# Reading a minibinder's interface with a DUF2059 protein

The surface this binder covers is mostly helical, with nonpolar side chains set among charged ones and loops alongside. It belongs to a DUF2059 domain-containing protein from Pseudomonadota.

Target sequence: MRSLSTPVAAVLLGIMLAAPAHAAPGTWDHAANIKDAAQRLAKLHKREGSTGVLKFLDACYRTHMLASDFSKGLESCMAQDYMHTQVLATIYSKLPPERLQRLGAPSPQRIADAMSTRFVAAFTQYKVSVADGEDFKKLVDTHGFPVFIKAVFPKGTPAEADAGKPDAGKTGGAKSGSEK

Starting minibinder, 94 residues: KSKIYKKLLEEFKEEGELDGLSKETLKKIEDLVDEFDDLADDLDEEEKEKNRRRLSNLIRIMVGVDADGPGDSNGKAGKHEKKLLKKFLNGEDD

All structures and binding effects here are computed estimates that await experimental confirmation. Each mutant changes the binder and is compared with the baseline, the best design so far.

## 1. Lysine 28 to threonine, glutamate 81 to arginine

Lys28, in binder helix 2, forms a salt bridge with target Asp58; Glu81, in helix 4, grazes target Tyr92. Predicted binding is weakened, so the baseline stays. No reliable pose emerges. Losing the bridge may matter, but neither change is isolated.

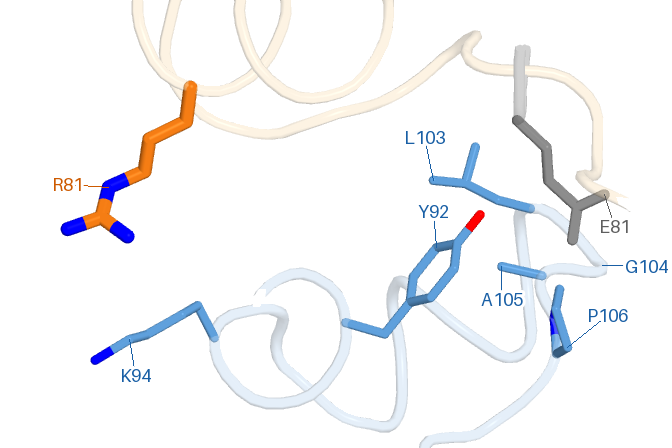
Glutamate 81 (gray) to arginine (orange), overlaid on the earlier pose, with target residues including Tyr92 and Leu103 in blue. Throughout, dashed lines are the polar contacts of just the one model drawn; a bond that most other predictions lack is treated as absent in the text.

## 2. Asparagine 57 to valine

Asn57, in binder helix 3, rests against target Ala121 and hydrogen-bonds to target Gln125. The mutant is predicted to bind far less strongly than the baseline and is dropped. Its placement is uncertain, but valine's side chain cannot hydrogen-bond, a likely cost.

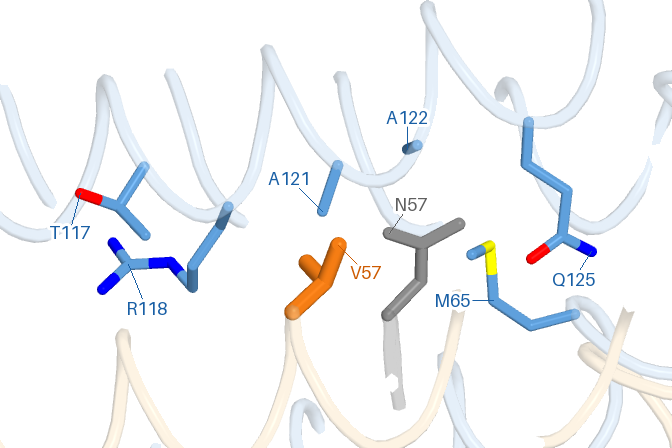
Asparagine 57 to valine, overlaid on the earlier pose, near target Ala121 and Gln125.

## 3. Isoleucine 61 to leucine

Ile61, in binder helix 3, nestles among target Tyr61, Met65, Arg118 and Ala121. The change produces much looser predicted binding, and the baseline stands. There is no dependable pose; perhaps leucine, branching farther from the backbone, fits this pocket poorly.

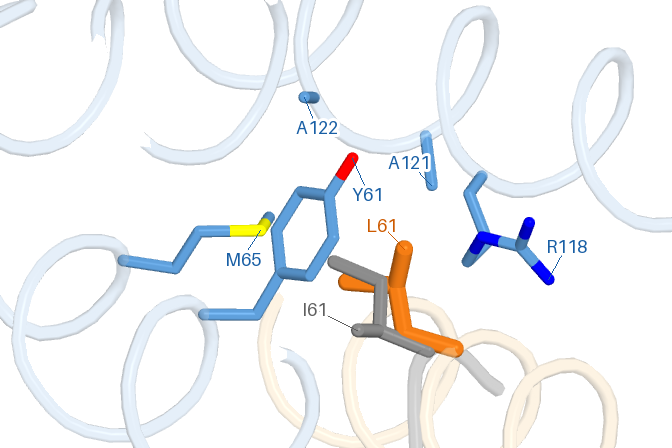
Isoleucine 61 to leucine, near target Tyr61, Met65 and Arg118.

## 4. Arginine 54 to aspartate, glycine 64 to aspartate

In binder helix 3, Arg54 lies against target Gln125, and the Gly64 backbone hydrogen-bonds to target Arg118. Predicted affinity decreases sharply from the baseline, so neither change is kept. The pose is unresolved. Burying a carboxylate could be costly, though either change might be responsible.

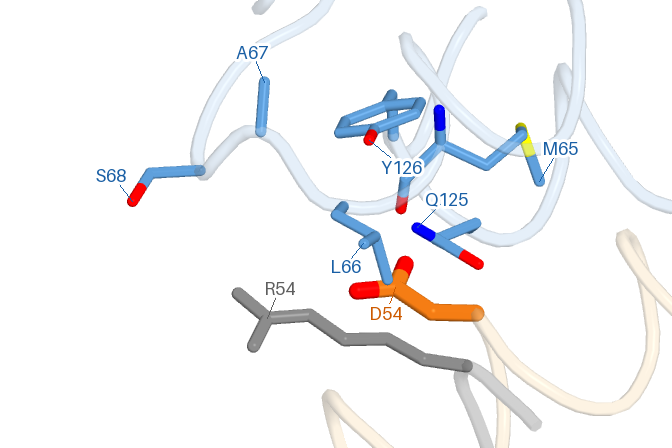
Arginine 54 to aspartate, overlaid on the earlier pose, near target Leu66 and Gln125.

## 5. Valine 65 to tryptophan, phenylalanine 88 to leucine

Binder Val65 (helix 3) contacts target Leu54, Asp58 and Arg118; binder Phe88 (helix 4) contacts target Ile91. Computed binding is greatly weakened, and the baseline stays. Without a trustworthy pose, crowding by tryptophan and loss of aromatic packing both remain plausible.

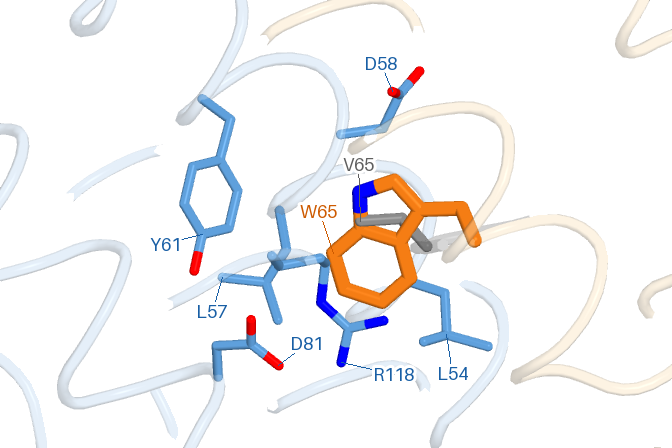
Valine 65 to tryptophan, near target Leu54, Asp58 and Arg118.

## 6. Leucine 89 to alanine

Leu89, in binder helix 4, only brushes target Ser50. The mutant is predicted to bind more strongly and becomes the baseline.

Alanine merely skims target Phe153, Lys155 and Gly156, but the binder shifts. Its Ala67 backbone hydrogen-bonds to target Arg110, its Glu81 hydrogen-bonds to target His45, and its Leu84 meets target Ile91. Removing leucine may let the whole binder settle better.

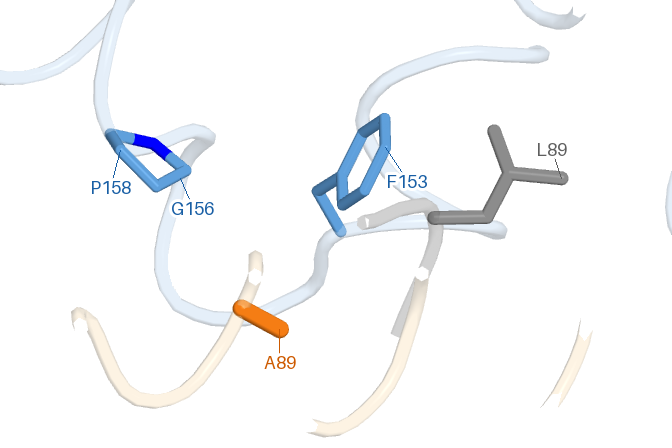
Leucine 89 to alanine, with the old binder overlaid on the new pose, near target Phe153 and Gly156.

## 7. Glycine 69 to methionine

Gly69, in a binder loop, lightly touches target Leu54, Gly104 and Pro106. The change produces tighter predicted binding and joins the baseline. Methionine lies against target Leu54 and Lys55. This added nonpolar contact probably outweighs what binder Arg54 loses with target Leu66, and binder Leu58 with target Tyr61.

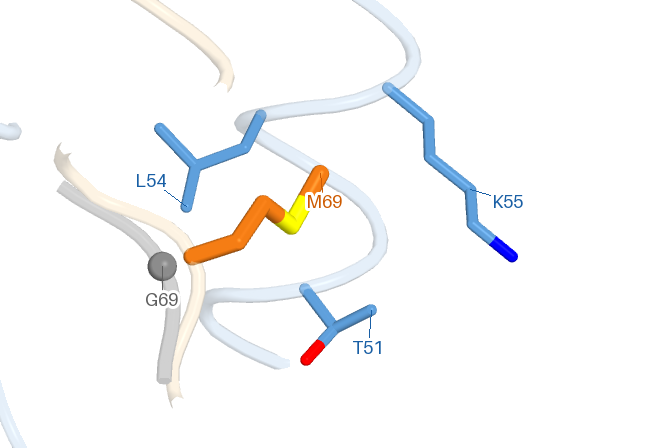
Glycine 69 to methionine, near target Thr51, Leu54 and Lys55.

## 8. Methionine 69 to leucine, glycine 91 to arginine

Binder Met69 covers target Leu54 and Lys55; binder loop residue Gly91 grazes target Lys155. Predicted affinity is roughly maintained, leaving the baseline in place. Leucine keeps only the Leu54 contact, while arginine meets target Lys155 and hydrogen-bonds to its backbone. Gains and losses may cancel.

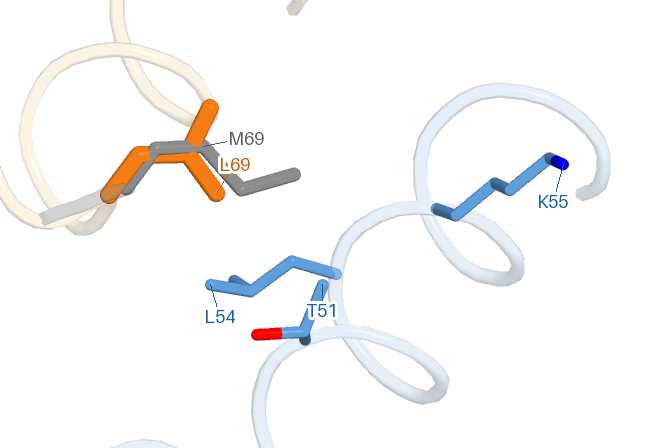
Methionine 69 to leucine, near target Thr51, Leu54 and Lys55.

## 9. Glycine 64 to alanine, glycine 71 to lysine

Both binder glycines hydrogen-bond through their backbones: Gly64 to target Arg118, and loop residue Gly71 to target Gly104. Predicted binding is improved, and both changes enter the baseline.

Those bonds persist, and alanine now fits against target Ala114, Thr117 and Arg118. Its methyl group plausibly fills a small gap and steadies the helix, although lysine may also contribute.

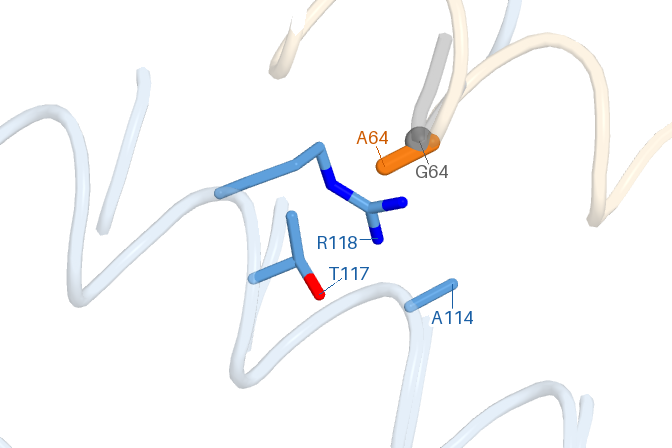
Glycine 64 to alanine, near target Ala114, Thr117 and Arg118.

## 10. Isoleucine 61 to valine, aspartate 72 to asparagine

Binder Ile61 occupies the pocket by target Met65; binder loop residue Asp72 touches target Leu103. The mutant is predicted to bind about as strongly as the baseline, which stays. Valine loses target Ala121, while Asn72 hydrogen-bonds to the target backbone at Arg102 and Leu103, possibly compensating.

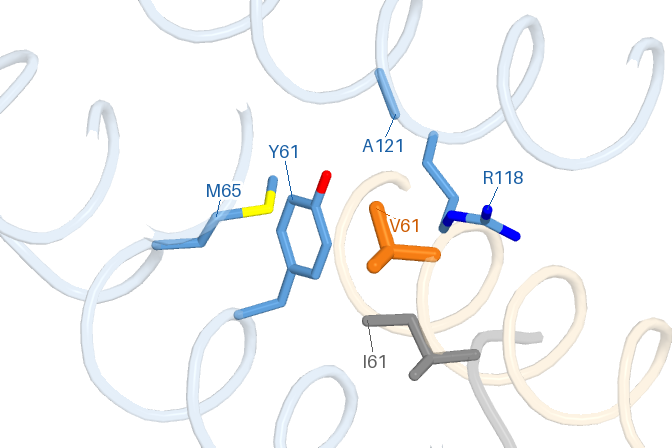
Isoleucine 61 to valine, near target Tyr61, Met65 and Ala121.

## 11. Arginine 54 to leucine, aspartate 68 to serine

Binder Arg54 now skims target residues 65 to 68 and Gln125. Binder Asp68, also in helix 3, contacts target Leu54, Leu88 and Ile111 and forms a salt bridge with target Arg118. The changes produce roughly equivalent predicted binding and are not kept. Leucine meets target Met65 and Gln125, and serine hydrogen-bonds to target Arg118, perhaps together offsetting the lost bridge.

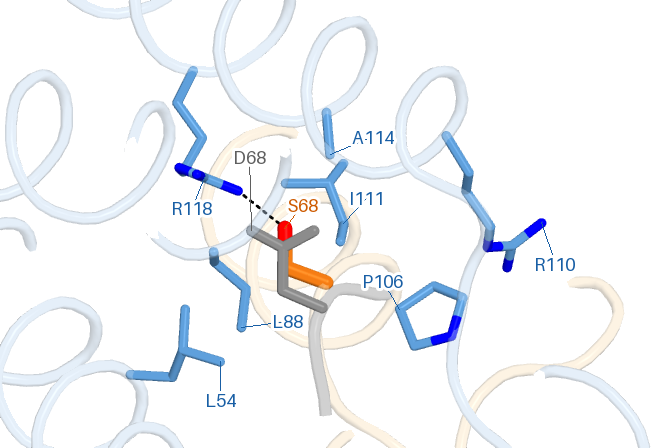
Aspartate 68 to serine, near target Leu54, Ile111 and Arg118.

## 12. Arginine 53 to alanine

Arg53, in binder helix 3, scarcely reaches target Gln125. Computed affinity is essentially maintained, and the baseline stands. Alanine makes no stable target contact, suggesting that this position contributes little.

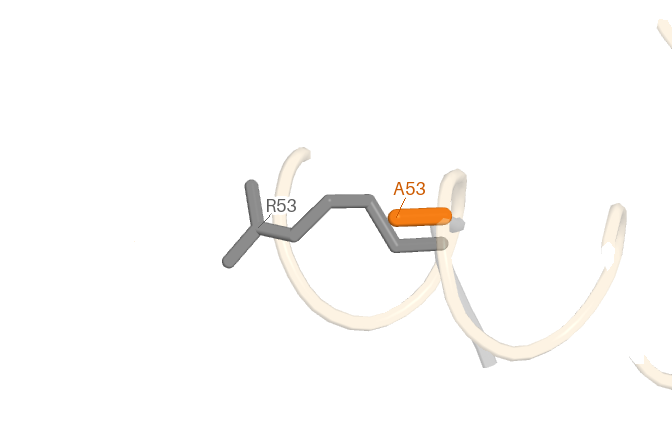
Arginine 53 to alanine, with no target residue close enough to draw.

## 13. Histidine 80 to glutamate, alanine 89 to aspartate

In binder helix 4, His80 leans on target Leu95 and Leu103, and Ala89 on target Pro154. Predicted binding is improved, making this mutant the baseline.

Glutamate keeps both leucine contacts and adds a salt bridge to target Arg99. Aspartate lies along target Phe153, Pro154 and Lys155, hydrogen-bonding to that lysine's backbone. Acids likely suit these basic neighbors, but the credit cannot be divided.

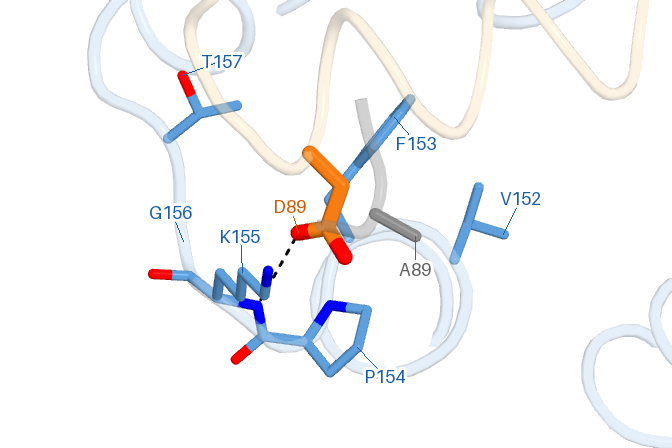
Alanine 89 to aspartate, near target Phe153, Pro154 and Lys155.

## 14. Arginine 54 to phenylalanine, proline 70 to leucine

Binder Arg54 rests on target Gln125; binder loop residue Pro70 brushes target Tyr92 and residues 103 to 105. The mutant is predicted to bind less strongly than the baseline and is dropped. Phenylalanine retains target Gln125 and leucine meets target Ala105, so the contacts do not explain the decline.

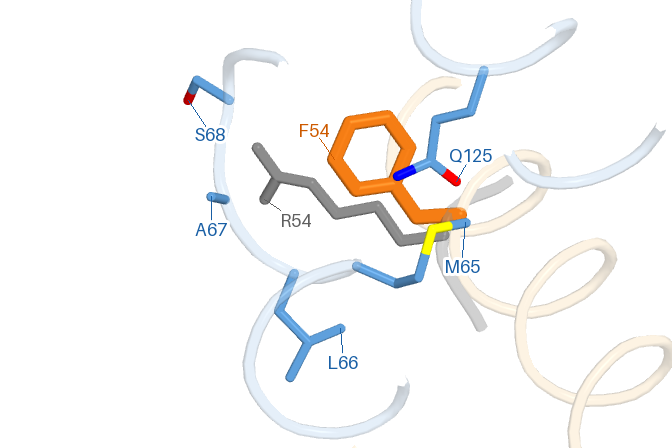
Arginine 54 to phenylalanine, near target Met65 and Gln125.

## 15. Lysine 28 to histidine, lysine 76 to leucine

Binder Lys28 pairs with target Asp58 but sits near the target's like-charged Arg62; binder Lys76 (helix 4) grazes target Leu103. The changes produce about equivalent modelled binding, so the baseline stays. Histidine hydrogen-bonds to Asp58 and touches Arg62, perhaps trading attraction for less repulsion. Leucine remains peripheral.

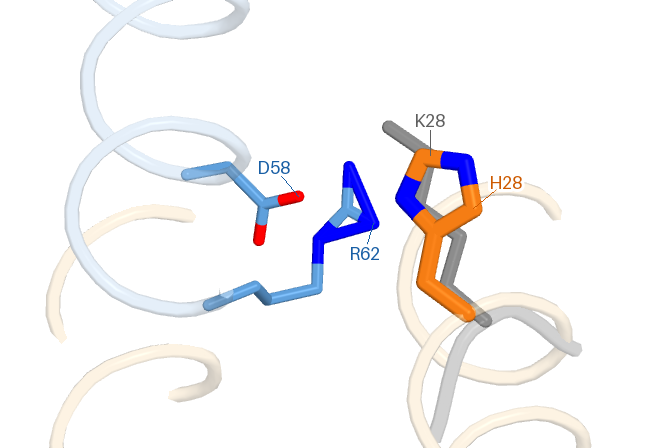
Lysine 28 to histidine, near target Asp58 and Arg62.

## 16. Leucine 85 to arginine

Leu85, in binder helix 4, contacts target Ile91 and Phe153. Predicted affinity is approximately maintained, and the baseline is retained. Arginine keeps both contacts and hydrogen-bonds to target His45; its long hydrocarbon stem probably stands in for leucine.

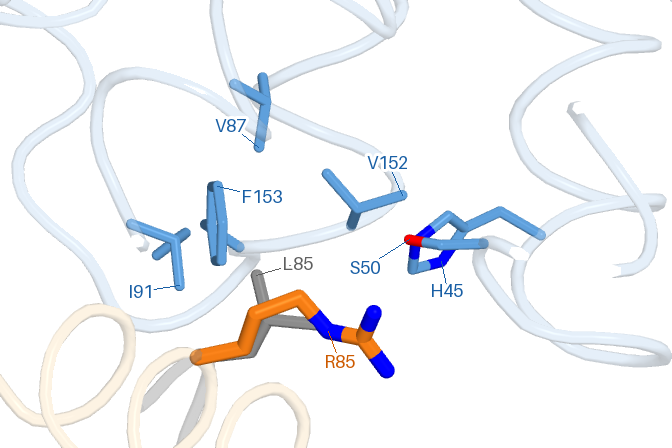
Leucine 85 to arginine, near target His45, Ile91 and Phe153.

## 17. Aspartate 89 to glutamate

Binder Asp89 lines target residues 153 to 155 and hydrogen-bonds to the Lys155 backbone. Predicted binding is essentially unchanged, so aspartate stays. Glutamate keeps only target Pro154, but new contacts elsewhere, including binder Leu84 with target Lys94, may compensate. The hydrogen bond appears dispensable.

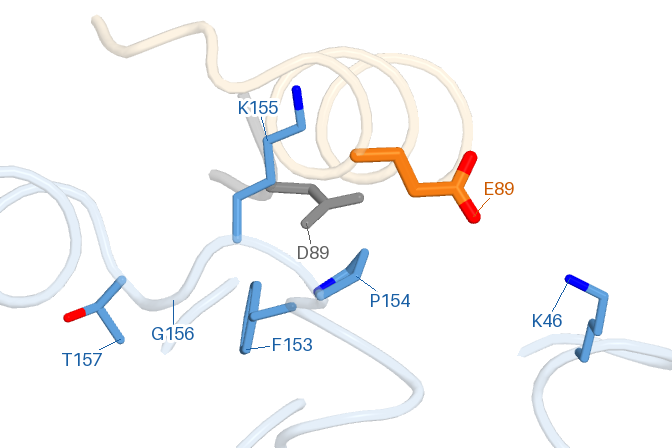
Aspartate 89 to glutamate, near target Pro154 and Lys155.

## 18. Isoleucine 61 to glutamine, methionine 69 to leucine

Binder Ile61 contacts target Tyr61, Met65, Arg118 and Ala121; binder Met69 covers target Leu54 and Lys55. The mutant is predicted to bind about as strongly as the baseline and is not adopted. Glutamine keeps the pocket contacts and hydrogen-bonds to the target's Arg118 backbone, which may pay for burying a polar group. Leucine touches target Thr51 and Leu54.

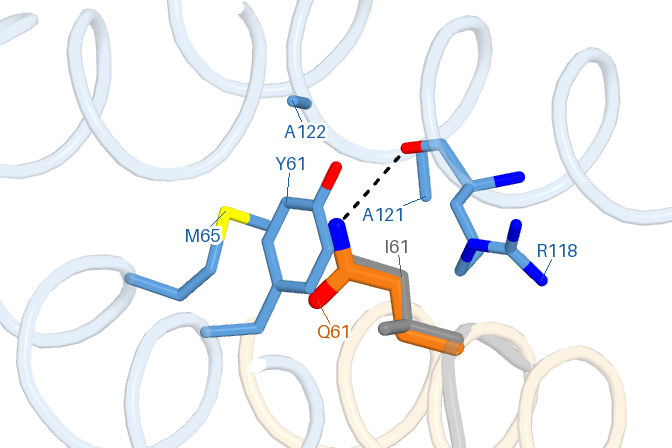
Isoleucine 61 to glutamine, near target Tyr61, Met65 and Arg118.

## What this target wants from a binder

The best design overall is mutant 13, predicted to bind far better than the start. It carries glycine 64 to alanine, glycine 69 to methionine, glycine 71 to lysine, histidine 80 to glutamate and leucine 89 to aspartate, by way of alanine.

Final sequence: KSKIYKKLLEEFKEEGELDGLSKETLKKIEDLVDEFDDLADDLDEEEKEKNRRRLSNLIRIMVAVDADMPKDSNGKAGKEEKKLLKKFDNGEDD

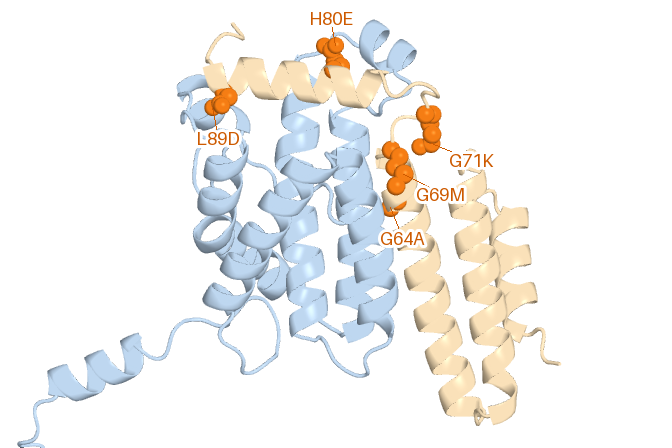
The final complex, with the target pale blue, the binder pale orange and side chains that differ from the start as orange spheres.

Along binder helix 3, the predictions favor a hydrogen-bonding Asn57, a snug Ile61, small Ala64 and Val65, and a polar residue at 68 to engage target Arg118. In the following loop, they favor a sizeable nonpolar side chain at 69, over target Leu54.

In binder helix 4, the favored design sets Leu84, Leu85 and Phe88 around target Ile91, flanked by acids at 80 and 89 near target Arg99 and Lys155.

The clearest binder residues to avoid are valine at 57 and leucine at 61, although position 61 accepts valine or glutamine in paired changes. The predictions also disfavor the pairs in mutants 1, 4, 5 and 14, without showing which member is at fault.